Side-chain substitutions in a minibinder for a FabA/FabZ dehydratase

Target, a beta-hydroxyacyl-(acyl-carrier-protein) dehydratase FabA/FabZ from Crocinitomicaceae: MILKDTFYTINSLKLEEQALEANITIDANHSIFEGHFPGNPVTPGVVQLELIKELLSTQFGEKIQLKTLSNSKFLAVLNPVNTPEVHVKMTVVTQEDDSLKVSGQMITGEVVCLKFSGIYTKG

Starting minibinder, 79 residues: SKEEFERRILRILVKALKDFAKAEIKERDSLIGIIETFLMFPFSEEVKSVLRKALNDAKAGKDLKKVLERMIRELEKFI

This is the structural model for those sequences.
Amino acid sequence: MILKDTFYTINSLKLEEQALEANITIDANHSIFEGHFPGNPVTPGVVQLELIKELLSTQFGEKIQLKTLSNSKFLAVLNPVNTPEVHVKMTVVTQEDDSLKVSGQMITGEVVCLKFSGIYTKG
Amino acid sequence: SKEEFERRILRILVKALKDFAKAEIKERDSLIGIIETFLMFPFSEEVKSVLRKALNDAKAGKDLKKVLERMIRELEKFI
């Protein structure tokens, strides 16, 4: 995993039936933000999508890869300086071929910053 | 320096983009949104030019996979 335990830490991660919920803290002092974000760091969309993949891998205990990005919408800036805590809410459905159909959103300070859906494969 | 910092950030982003590029992207607006989040970074004008080219190509209806692959190759030149 590229980001886990450096860019963010997981405060909670729980799957209950098809509902996967995570509460994470983003390190606003991570080197990705260093030096060139004068108090207003921006989290790139591909990093947000990578974070989702890493949460799935953590939950299921194995490498998970994005197979299909069905859609994504970046609705607000994920800025960890003022709102380092992020809530991730996902619906995760295991399909007959063992792939995961996932949809969800990332929420900072009660604002949705990402809505997405996709298909993920194990391995 | 600013160039060394930009190079370090680009290494992280390109690695994530390469993994992302293995996926099928169903919606044009998804790639457009990703590129727009990159343009919010204070990159050099040379890097921003690559990103603006990719953004314009995606908006113009060009093949999203090819747009993404070209963007990655061009960004790698700054690493």

The site centres on a hydrophobic patch formed by target Pro44, Val46, Leu49, Leu69 and Phe74, which the binder's first two helices cover. The loop between them makes backbone hydrogen bonds to a target strand at Lys67 and Leu69, and the loop after the second helix lies near target His36 and Val42. All structures and binding outcomes here are computed, not measured.

The first candidate is Ser30→Lys, in the second helix, where serine hydrogen-bonds to the backbone and side chain of target Ser72. Predicted binding is far weaker. No reliable pose emerges; a long, charged side chain probably cannot fit this close polar contact.

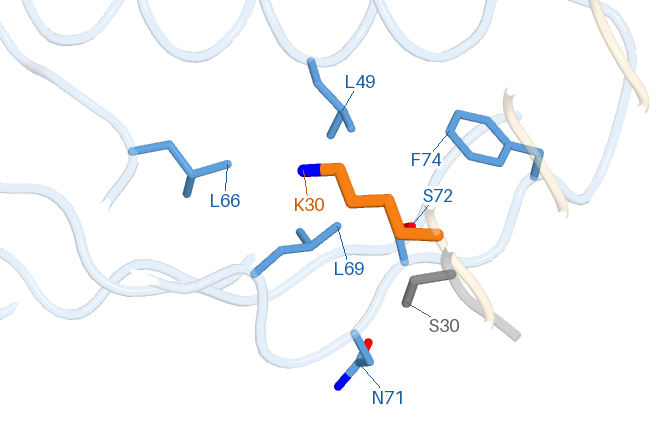
Ser30→Lys laid onto the starting pose near target Leu69, Ser72 and Phe74, with the old side chain gray, the new one orange and target residues blue. Only one of the repeated predictions is pictured each time, with dashes for its possible hydrogen bonds; only those that persist from model to model count as bonds in the text.

Next is Lys2→Leu/Ile25→Tyr/Glu27→Lys/Phe41→Tyr. Binder Lys2 has no lasting contact, loop residues Ile25 and Glu27 graze the target strand, and Phe41 rests on target Val42 and Pro44. The set is expected to hurt greatly. Tyr25 and Lys27 meet target Leu69 and Asn71, while binder Phe20 loses that leucine. Tyr41 gives up target Val42 and hydrogen-bonds to the Ile32 backbone. Lost hydrophobic packing may outweigh these additions.

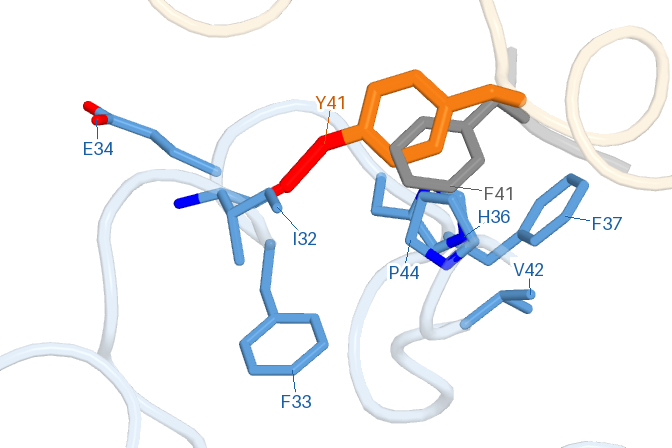
Phe41→Tyr with target Ile32, His36, Val42 and Pro44.

Lys2→Gln/Ala16→Ser/Leu17→Arg/Ser30→Asn changes the partner of target Ser72, along with Ala16 and Leu17, which cover target Val46 from the first helix. This candidate is predicted to bind much more weakly. Its placement is uncertain, and either polar groups on the hydrophobic patch or extra bulk at position 30 could be responsible.

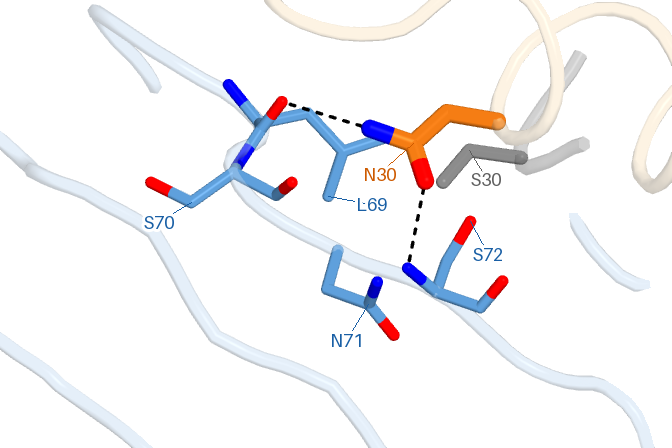
Ser30→Asn beside target Leu69, Ser70, Asn71 and Ser72.

Lys2→Thr/Ile34→Pro/Thr37→Trp/Pro42→Asp follows. In the second helix, Ile34 touches target Leu49 and Phe74, and Thr37 lies against target Pro44, Gly45 and Phe74, hydrogen-bonding to the glycine backbone. Binder Pro42 meets target His36. The predicted effect is negative. Trp37 shifts to target Val42 and Val77 without the hydrogen bond, Pro34 trades target Leu49 for Val46, and the first helix loses some packing. Proline may also distort the second helix.

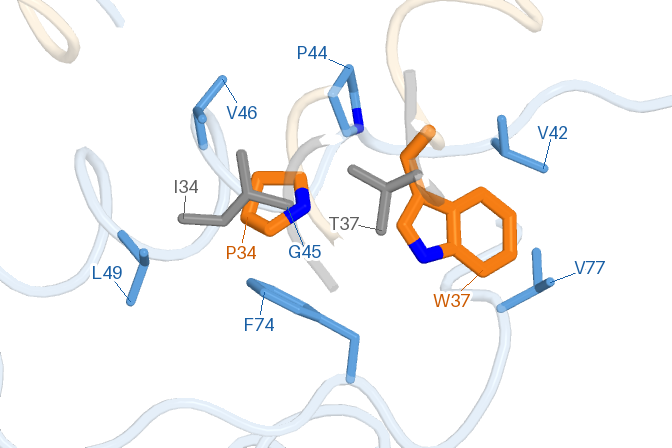
Thr37→Trp/Ile34→Pro among target Val42, Gly45, Val46, Phe74 and Val77.

Lys2→Glu alone reverses a charge that has no steady partner. Predicted binding is about the same. Glu2 reaches target His36 as binder Pro42 leaves it, possibly an even exchange.

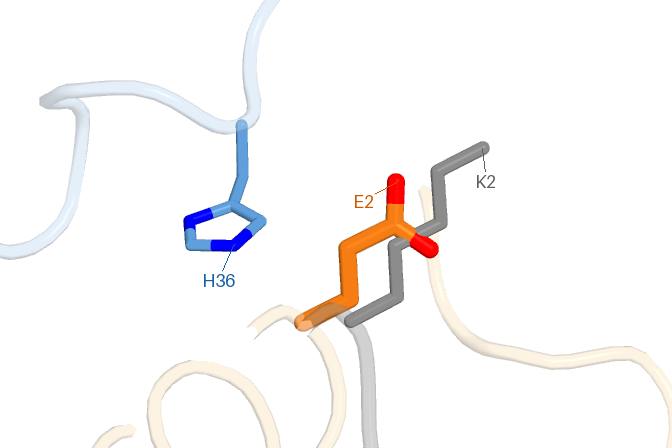
Lys2→Glu near target His36.

Ala23→Leu enlarges a loop residue tucked against target Leu66 and Lys67. It is predicted to impair binding severely. Leucine keeps both neighbours, but binder Asp19 loses its salt bridge to target Lys53, and binder Leu17 and Phe20 lose target Val46 and Leu66, respectively. The bulk seems to prop the first helix away.

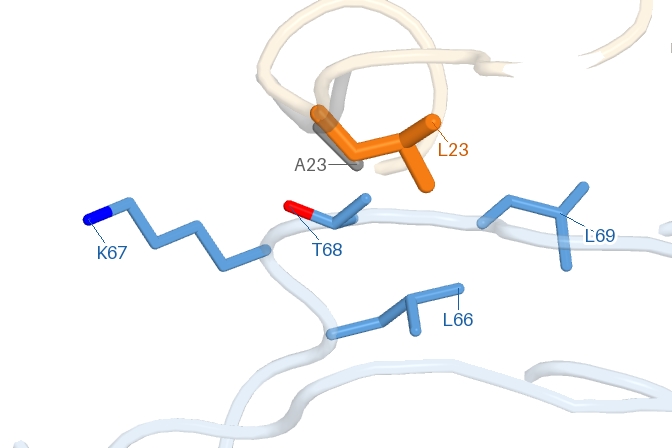
Ala23→Leu against target Leu66, Lys67, Thr68 and Leu69.

Lys2→His/Arg8→Tyr/Glu27→Thr/Phe41→Trp revisits three positions and adds Arg8, a first-helix residue salt-bridged to target Glu34. Predicted binding is weaker. Thr27 hydrogen-bonds to target Asn71 and Trp41 spreads onto target Ile32 and His36, but Tyr8 only brushes the surface. The missing salt bridge is one plausible cause.

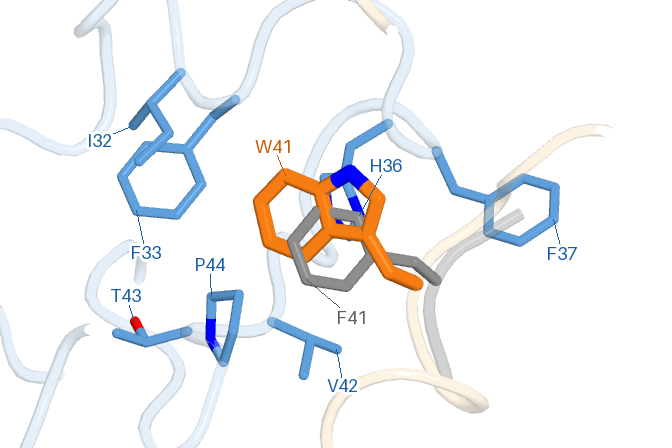
Phe41→Trp among target Ile32, His36, Val42 and Pro44.

Ser1→Leu alters the binder's N-terminus, which makes no stable target contact. The predicted effect is neutral. Leucine finds no partner either, presumably because it is too far away.

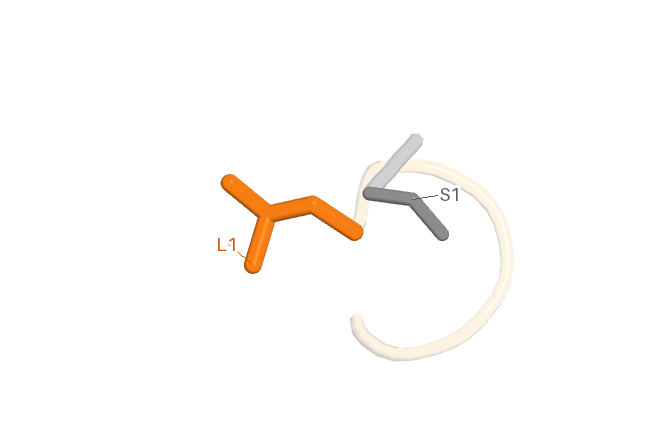
Ser1→Leu, with no target residue close enough to draw.

Ala23→Asp puts a charge where alanine touches target Leu66 and Lys67. This is expected to hurt badly, and no dependable pose results. Despite the nearby lysine, aspartate fares like leucine, suggesting that space is the constraint.

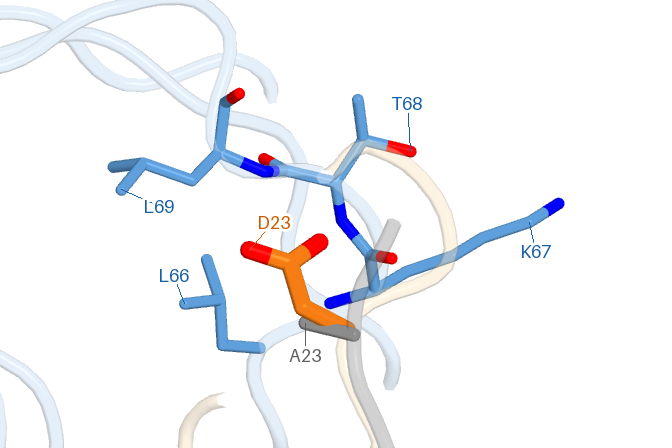
Ala23→Asp laid onto the starting pose beside target Leu66 and Lys67.

Ile34→Met, still made on the starting design, replaces the branched side chain over target Leu49 and Phe74. It is predicted to improve binding and becomes the running best. Methionine keeps those contacts and adds target Gly45 and Val46, probably because its flexible chain follows the surface more closely.

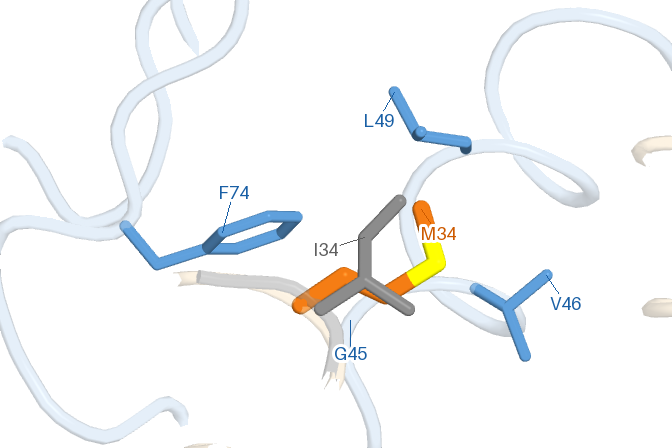
Ile34→Met with target Gly45, Val46, Leu49 and Phe74.

Phe5→Asn/Arg8→Gln/Asp19→Val/Ala23→Asp comes next. In the running best, Phe5 touches target His36 and Phe37, Arg8 hydrogen-bonds to the target Ser31 backbone, Asp19 pairs with target Lys53, and Ala23 sits against the strand. The predicted effect is strongly negative. The pose is unresolved, but Asp23 was very costly alone and could suffice to explain this.

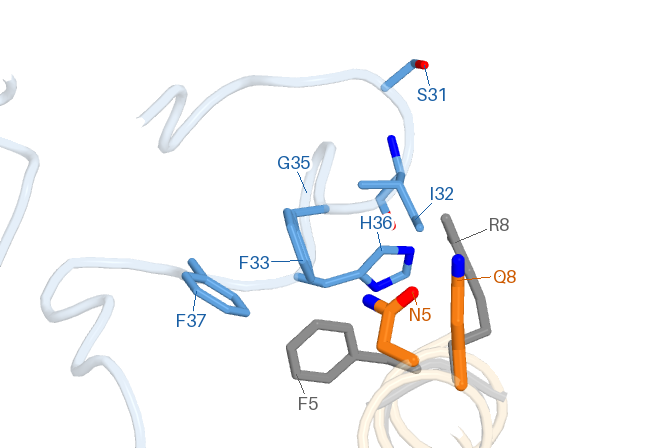
Phe5→Asn/Arg8→Gln laid onto the earlier pose near target Ser31, His36 and Phe37.

Glu24→His changes a loop residue that touches target Thr68 and makes backbone hydrogen bonds to target Lys67 and Leu69. Predicted binding is essentially unchanged, and Glu24 stays. Histidine retains these contacts, consistent with a position that works through its main chain.

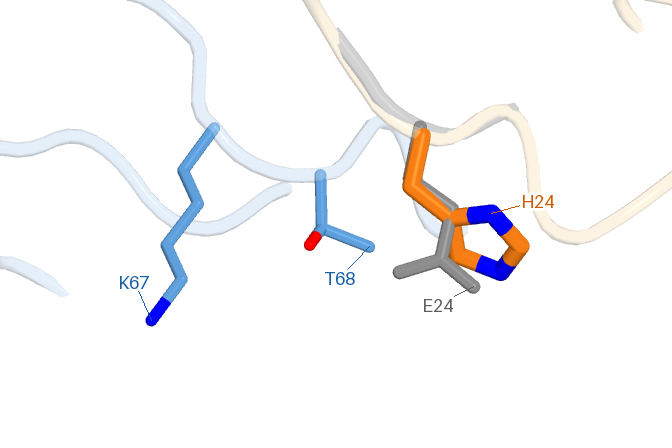
Glu24→His beside target Lys67 and Thr68.

Thr37→Tyr replaces the residue hydrogen-bonded to target Gly45. The candidate is predicted to bind more weakly. Tyrosine bonds instead to target Gln48 and the backbones of Thr43 and Leu78, while binder Phe20 and Met34 lose target Val46 and Leu49, respectively. As may be true of tryptophan here, the large ring seems to disturb neighbouring packing.

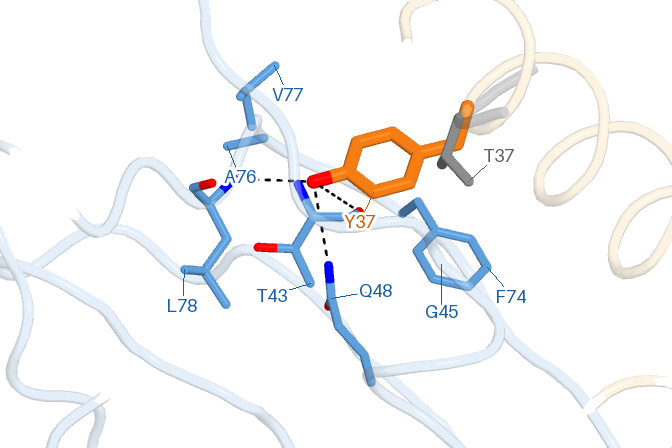
Thr37→Tyr among target Thr43, Gly45, Gln48, Phe74 and Leu78.

Phe5→Arg/Glu24→Ile/Met34→Ile/Glu46→Lys changes the ring on target His36 and Phe37, the strand-pairing glutamate, the methionine on the central patch and a third-helix residue without steady contacts. Predicted binding holds about level, so none is kept. Arg5 lies on target Glu34 and Gly35, Ile24 preserves the backbone bonds, and Ile34 gives up target Gly45 and Val46. The other substitutions may offset the loss of methionine.

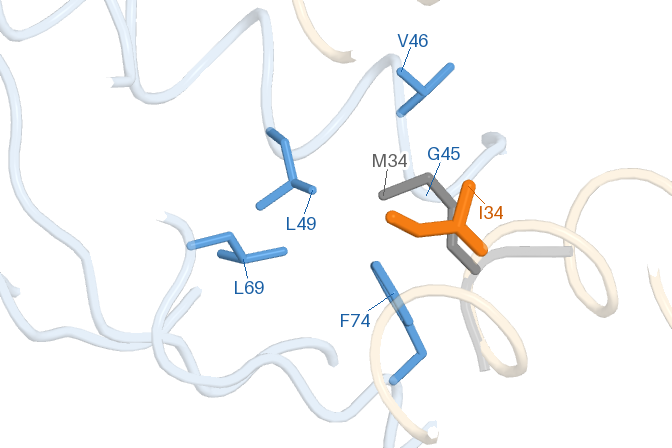
Met34→Ile with target Gly45, Val46, Leu49 and Phe74.

Phe41→Ile replaces a loop ring that, in the running best, leans on target Phe37. This candidate is predicted to bind more tightly and is carried forward with Met34. Ile41 settles on target Val42 and Pro44, and binder Pro42 regains target His36. A smaller aliphatic side chain may let the loop seat better.

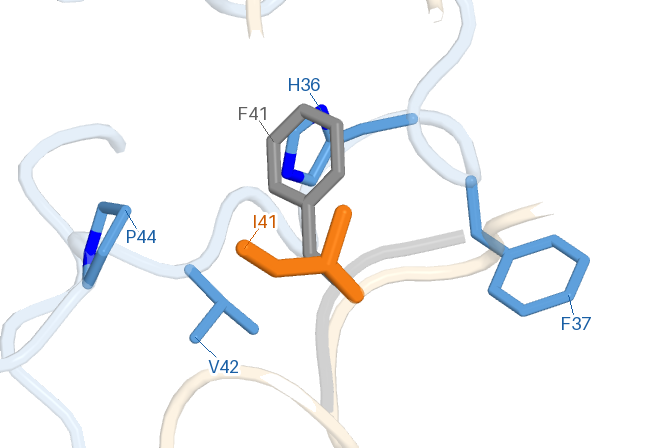
Phe41→Ile among target His36, Phe37, Val42 and Pro44.

Phe5→Arg/Met34→Ile/Phe38→Leu/Ile41→Met starts from that design. Phe5 lies along target Glu34 to His36, Met34 covers target Gly45, Val46 and Phe74, Phe38 in the second helix touches target Pro44 and Val46, and Ile41 meets target Val42 and Pro44. The predicted effect is positive, and all four are kept. Arg5 rests on target Glu34 and Gly35, Ile34 on target Leu49 and Phe74, Leu38 on target Pro44, and Met41 on target His36 and Pro44. The first two substitutions also appeared in a neutral set, so repacking around the target proline may matter, but no single change can be credited.

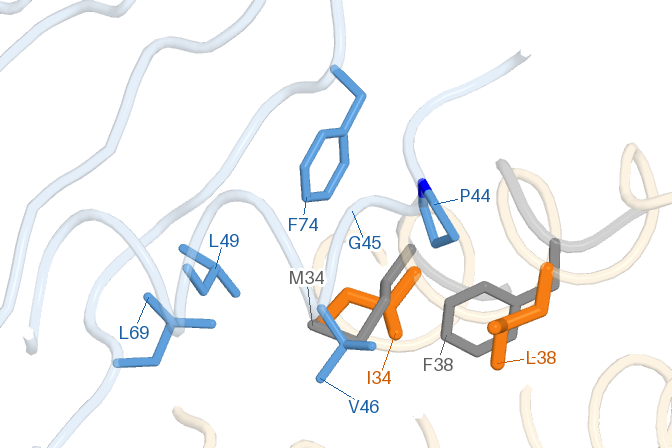
Met34→Ile/Phe38→Leu with target Pro44, Val46, Leu49 and Phe74.

This candidate is the overall best, and its predicted binding is far stronger than that of the start. With isoleucine restored at position 34, the net change is Phe5→Arg/Phe38→Leu/Phe41→Met.

Final sequence: SKEERERRILRILVKALKDFAKAEIKERDSLIGIIETLLMMPFSEEVKSVLRKALNDAKAGKDLKKVLERMIRELEKFI

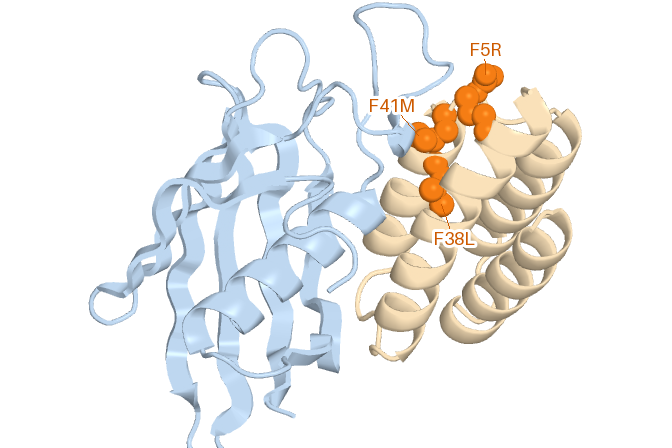
The final complex, with the target pale blue, the binder pale orange and the side chains that differ from the start as orange spheres.

The predictions favor hydrophobic cover of the target's central patch, supplied by binder Leu13, Leu17, Phe20 and positions 34 and 38. Methionine is preferred at 34 as a single substitution, although isoleucine serves in the best combination, alongside Leu38. At 41, aliphatic isoleucine or methionine is favored over aromatic rings. Small residues suit the close approaches: Ala23 against target Leu66 and Lys67, Ser30 bonded to target Ser72, and Thr37 bonded to target Gly45.

The best design also keeps the strand pairing through binder residues 24 and 26, and the salt bridges from Arg8 and Asp19 to target Glu34 and Lys53. Binder positions 1, 2 and 24 appear tolerant. The predictions disfavor bulk or charge at 23 and 30, large rings at 37 and, less certainly, proline in the second helix or polar residues over target Val46. Extra hydrogen bonds are not expected to help when they cost central packing.